# Designing a minibinder against Wilms tumor protein 1-interacting-like protein

Target, from Protostomia: MNNKIYCVQDYHRIFAPKCAACGGAITPLEGTDETVRVVSMDKDYHVDCYTCEDCGLQLTDEPSQRCYPLDNHLLCQTCHLKRIGVI

Starting binder: NAESYYNGFIVIYRKKLISVEENEDDDGEIIFVFDEILEVPGDATEEEVIEIFEKVARREPGFKLVLESIEFDEENGIWIIRFKSIGIKKKQ

Predicted structure:
């Protein structure tokens, strides 16, 4: 049978997690066999897609770049406060 | 509570396929083995790190997990969880 000829590409097509921001498959880093993703709020993201939806700030665990979600939207603190009317 | 604990938390999840083998049994099962790493923020407690491992790593049903280590990386200020996962695709 041809099952022995499973390629790495077929595996990734079948099993790749999908980015909750862009909907695209999270596939290995260029030149590697390794996938890298952000897991937050039970969702998967490309590292570069884990950004504030309103201003584009890259979100990280650093205090100045931390995510403050609103209704499952990814927001930085400033944009969160703007949406809820505090500033 | 678990909801406030995970709010805004980021975990870096690295996953690398290390082998693909066909089971020698007649049913032709395909066995996938992965090296996996979770990087967890250093301000998490040991108890929180274990909870994150259980919640994040076990999201994919049908995989067997083999925990290898949980270590605090003092140089980078993060927790590193290393494990293997073993998945089986059945012939249909």

All structures and outcomes here are computed predictions, not laboratory measurements.

## Variant 1

How does the binder respond to V11→M + G28→Y?

Result: The variant comes out far behind in the prediction, so the starting design remains the incumbent. In the binder's first strand, M11 keeps the backbone hydrogen bond to target V39 and adds side-chain contact, while Y28 finds no steady partner. Binder K15 loses a hydrogen bond to target T35, but the contacts hardly explain so large a drop.

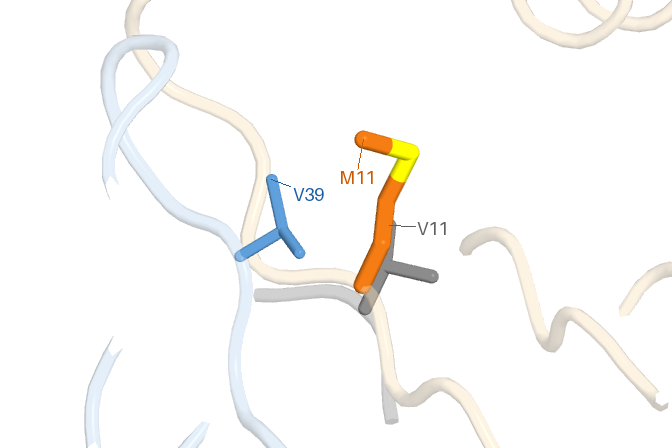
V11→M beside target V39, with the old side chain gray, the new one orange and target residues blue. Each close-up shows one of several predicted models, with close polar atoms joined by dashes; a bond that most other predictions lack is treated as absent in the text.

## Variant 2

What follows from F34→L + E60→W?

Result: The pair is predicted to impair binding severely and is dropped. In the incumbent, second-strand F34 rests against target Y11, and loop residue E60 grazes target R37. The variant cannot be placed reliably on the target, so its contacts offer no explanation.

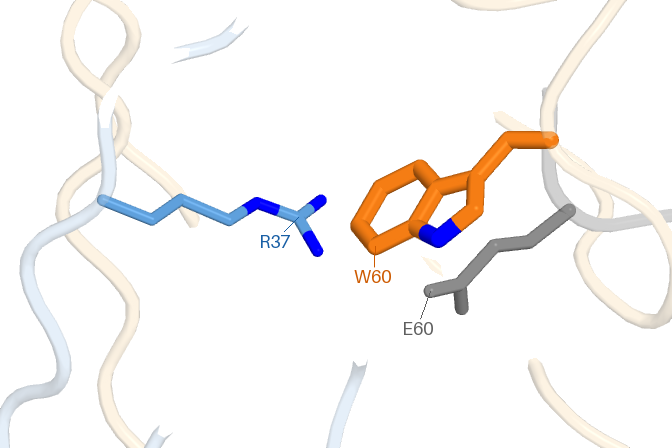
E60→W with target R37.

## Variant 3

What is the effect of Y13→F + V56→I?

Result: The calculation strongly disfavors it, and the incumbent stays. First-strand residue 13 loses contact with target V39, and its backbone hydrogen bond moves from target R37 to T35. Helix residue 56 still touches target V39. The binder shifts, and altered strand pairing may be the cost.

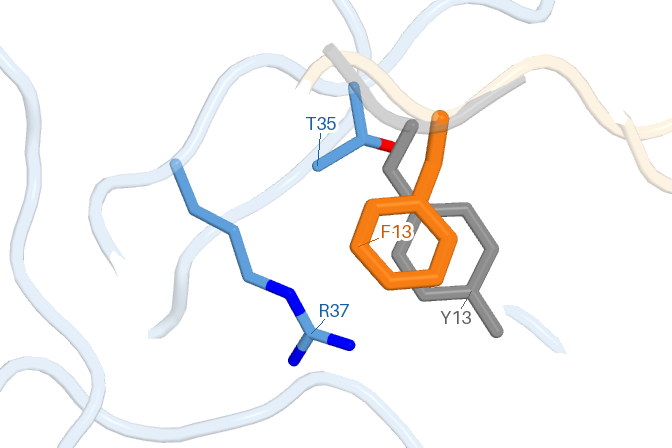
Y13→F with target T35 and R37, the old binder laid onto the new pose.

## Variant 4

How does K15→R + K16→R fare in the first strand?

Result: It comes out ahead in the prediction and becomes the incumbent. R15 keeps its backbone pairing with target T35 but sits near the like-charged target R37. R16 touches target D33 and no longer E34. The benefit may lie in the shifted pose, which brings binder L17, V20 and F32 against the target's H12, Y11 and I14, respectively.

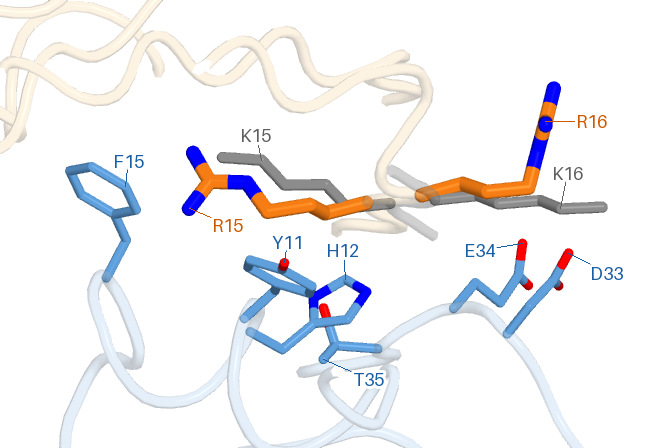
K15→R + K16→R with target Y11, H12, F15, D33, E34 and T35.

## Variant 5

What happens with Y5→A + Y6→R + Y13→E?

Result: These edits are expected to reduce affinity and are discarded. In the opening loop, A5 gives up tyrosine's contacts with target Y68 and H80, and R6 puts positive charge beside target R66. E13 forms a salt bridge with target R37 but leaves V39. Lost packing and charge repulsion plausibly outweigh the bridge.

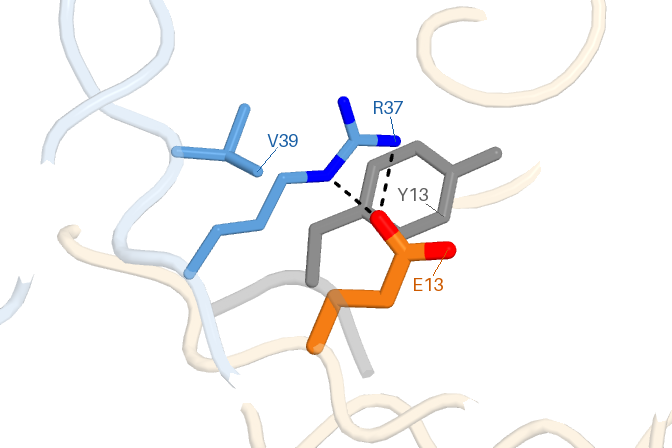
Y13→E with target R37 and V39.

## Variant 6

Where does V20→W + V56→L + R59→K lead?

Result: The variant falls behind the incumbent in the prediction and is set aside. As the pose shifts, first-strand residue 20 trades target Y11 for C7. In the binder's helix, L56 loses target V39, and K59 hydrogen-bonds to the backbone of target D42 instead of forming a salt bridge with D44. Any of these exchanges could be responsible.

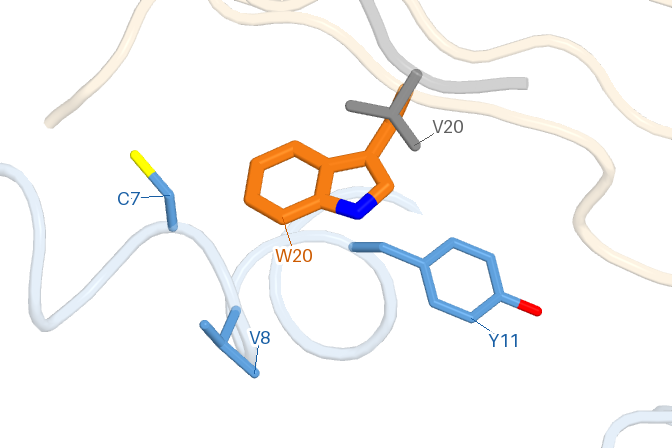
V20→W with target C7, V8 and Y11.

## Variant 7

What does F32→M + R59→A do?

Result: It is predicted to be deleterious, leaving the incumbent in place. Second-strand F32 spans target Y11, I14 and F15, whereas methionine reaches only Y11. A59 cannot form arginine's salt bridge to target D44. Both hydrophobic coverage and charge pairing shrink, and either may matter.

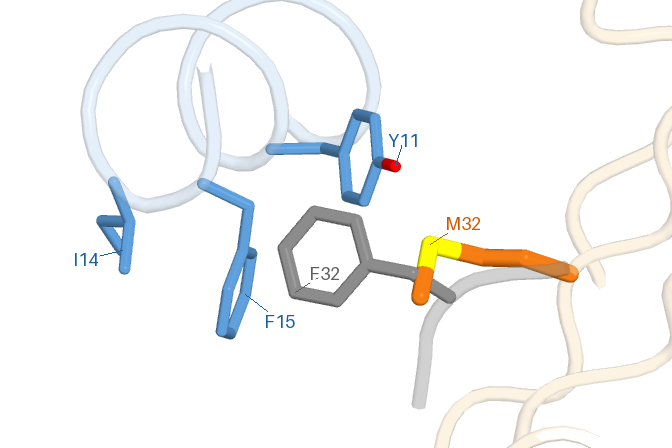
F32→M with target Y11, I14 and F15.

## Variant 8

How does E22→L + K91→E compare?

Result: The calculation disfavors the pair, which is not kept. First-strand E22 forms a salt bridge with target K4, while uncharged leucine only brushes target N2. Binder residue 91 goes from no steady contact to grazing target M1. The missing bridge is a possible cause, as is lost packing elsewhere.

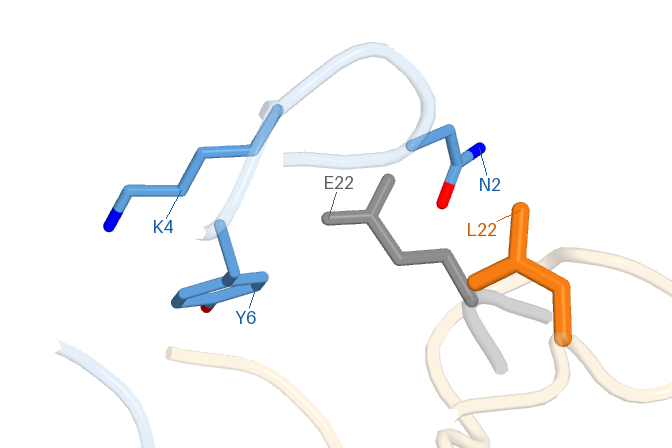
E22→L with target N2, K4 and Y6.

## Variant 9

What comes of R15→K + F34→Y?

Result: Binding is predicted to suffer, so the incumbent stands. K15 keeps the backbone bond to target T35 without the close approach to R37. F34 lies against target H12 and F15, but tyrosine only skims H12, and the pose shifts. The added hydroxyl may suit this patch poorly, though the edits cannot be separated.

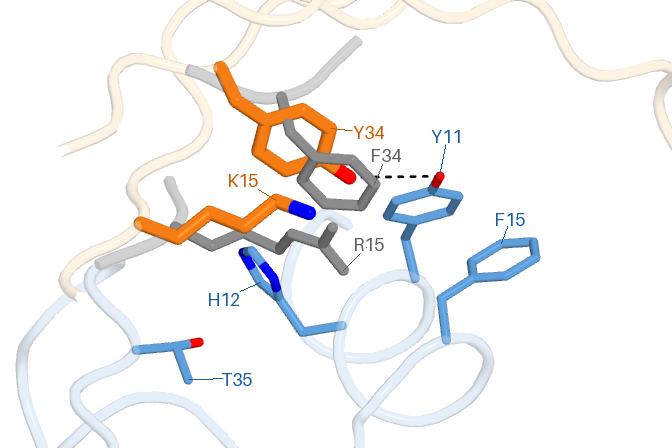
R15→K + F34→Y with target Y11, H12, F15 and T35.

## Variant 10

What about R16→Q + F34→H?

Result: This variant is expected to reduce affinity and is dropped. Q16 still touches target D33, without a complementary charge. H34 leaves target H12 and F15 to hydrogen-bond with Y11, and binder L17 and V20 lose contacts with the same helix. Polar bonding here may be a poor substitute for hydrophobic packing.

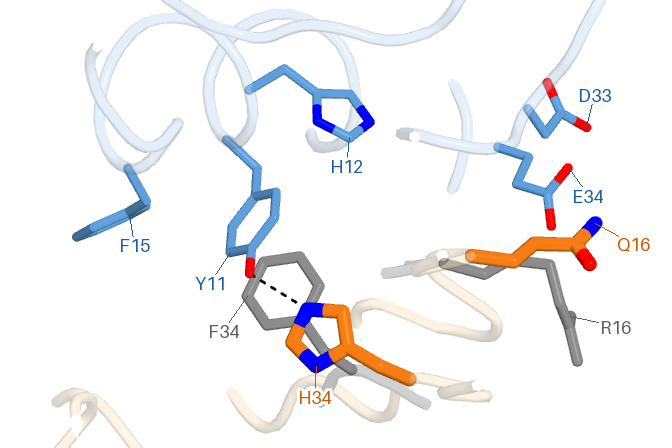
R16→Q + F34→H with target Y11, H12, F15, D33 and E34.

## Variant 11

How does the interface take N7→Y + I10→Y?

Result: The calculation favors the pair, making this the new incumbent. Loop residue 7 moves from target P69 to R66 and Y68. First-strand Y10 occupies isoleucine's site among target V38, Y50, T60 and D61. Between the edits, binder G8 gains a backbone hydrogen bond with target C67. The larger rings may help seat this segment.

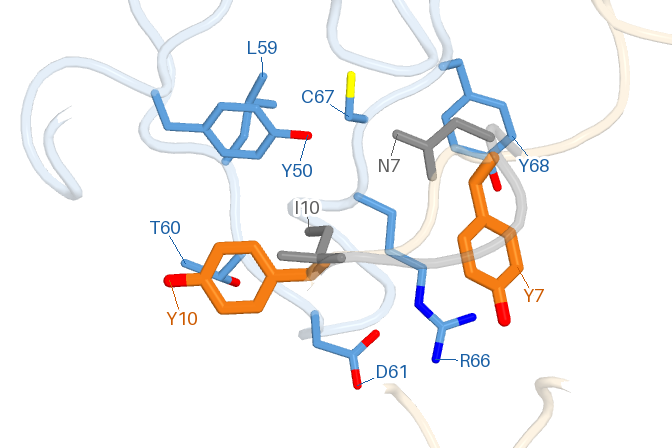
N7→Y + I10→Y with target Y50, L59, T60, D61, R66, C67 and Y68.

## Variant 12

What changes with Y10→I + Y13→S?

Result: The variant comes out behind in the prediction and is not adopted. I10 retains target Y50, T60 and D61 but loses V38. S13 adds a hydrogen bond to target R37 while losing V39. Reduced nonpolar contact along the target strand may account for the decline.

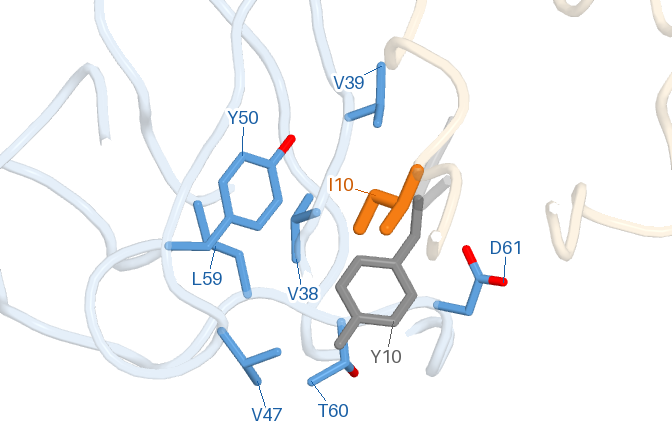
Y10→I with target V38, V39, V47, Y50, L59, T60 and D61.

## Variant 13

What is the outcome of Y13→V + P41→T + G87→L?

Result: Together they are predicted to improve binding, and all three enter the incumbent. V13, whose branched side chain suits strands, stays paired with target R37 but leaves V39, so that contact appears dispensable. T41 touches target D61 as proline does. In the fourth strand, L87 packs against target F15, which glycine only grazes. The pose shifts, bringing binder Y5 to target M41, P69 and N72. No single edit can be credited.

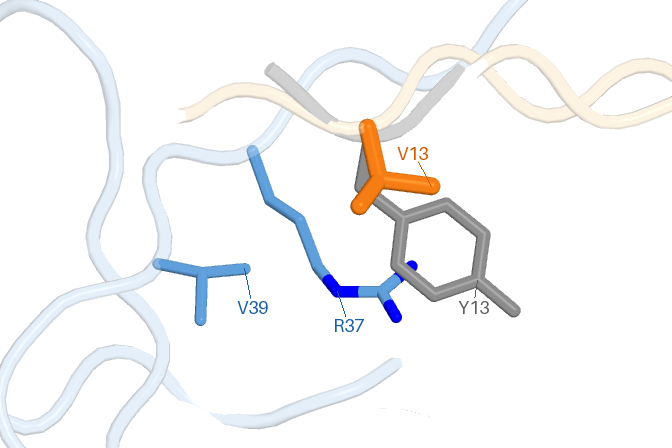
Y13→V with target R37 and V39.

## Variant 14

How does R15→H + E24→I perform?

Result: It is predicted to be deleterious, and the incumbent holds. H15 preserves the backbone bond to target T35 and removes the like-charge pairing with R37. Loop residue 24 has no steady contact before or after. The binder shifts and its Y5 loses target M41, P69 and N72, though why is unclear.

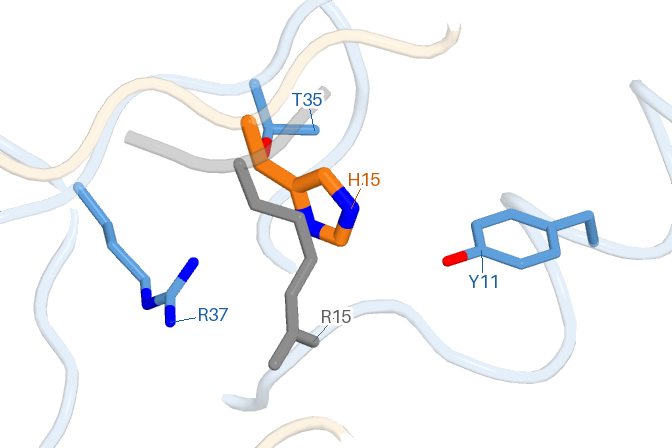
R15→H with target Y11, T35 and R37.

## Variant 15

What does A2→P + K89→M bring?

Result: The edits are predicted to be neutral and are not carried forward. Binder residue 2 makes no steady contact either way. Fourth-strand M89 keeps lysine's contact with target F15 and adds D10. Binder Y5 again loses target M41, P69 and N72, so gains and losses may cancel.

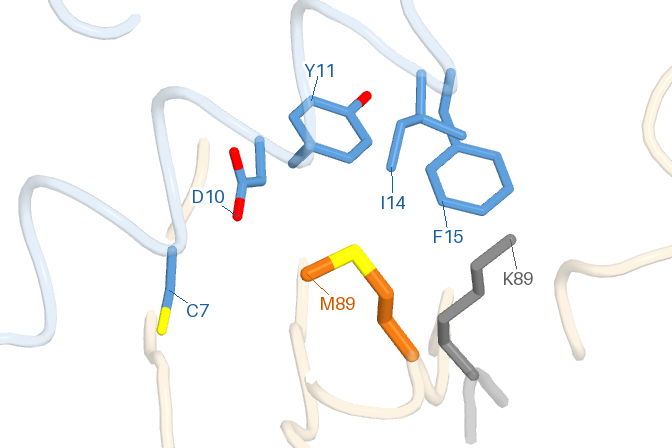
K89→M with target C7, D10, Y11, I14 and F15.

## Variant 16

Where does Y10→F + D27→P leave the design?

Result: Predicted binding is essentially unchanged, and the incumbent is retained. F10 meets the same target residues as tyrosine, namely V38, Y50, T60 and D61, suggesting that the hydroxyl is unnecessary. Loop residue 27 has no steady target contact in either design.

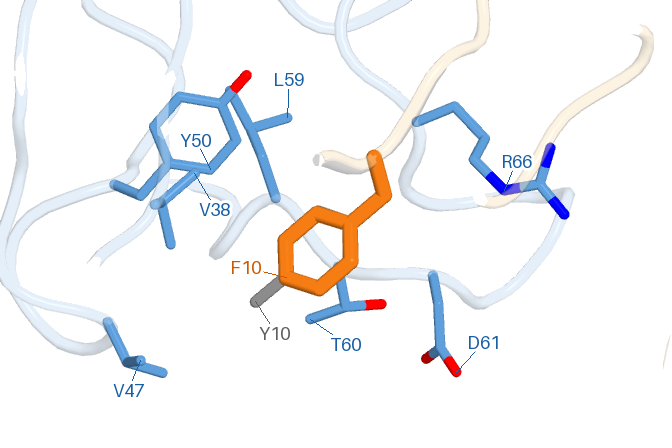
Y10→F with target V38, V47, Y50, L59, T60, D61 and R66.

## What this target wants from a binder

The best design is variant 13, which carries N7→Y + I10→Y + Y13→V + K15→R + K16→R + P41→T + G87→L. It comes out far ahead of the start in the prediction, with a confidently modelled interface.

Final binder: NAESYYYGFYVIVRRRLISVEENEDDDGEIIFVFDEILEVTGDATEEEVIEIFEKVARREPGFKLVLESIEFDEENGIWIIRFKSILIKKKQ

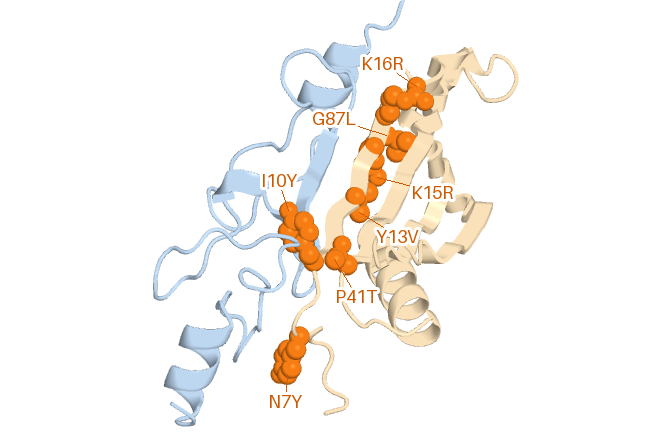
The final complex, with the target pale blue, the binder pale orange and side chains that differ from the start as orange spheres.

Every variant combines edits, so preferences at single positions are inferences. The predictions favor a strand whose residues 11, 13 and 15 pair with the backbone of target V39, R37 and T35. Valine is favored at 11 and 13, and arginine at 15 and 16, even though binder R15 lies near target R37.

They also favor an aromatic ring at binder position 10, either tyrosine or phenylalanine, against target V38, Y50, T60 and D61. In the preceding loop, binder Y5 and Y7 cover the surface around target P69, while G8 bonds to target C67. The target helix bearing Y11 and F15 suits hydrophobic partners, here binder F32, F34 and L87. From the binder's helix, V56 meets target V39 and R59 supplies a salt bridge to target D44.

The calculations caution against slipping the strand pairing, replacing binder F32 or F34, and removing the charge at 22 or 59. Variants with polar replacements at 13 or 34 fall behind despite new polar bonds, so an added hydrogen bond or salt bridge does not by itself signal better predicted binding.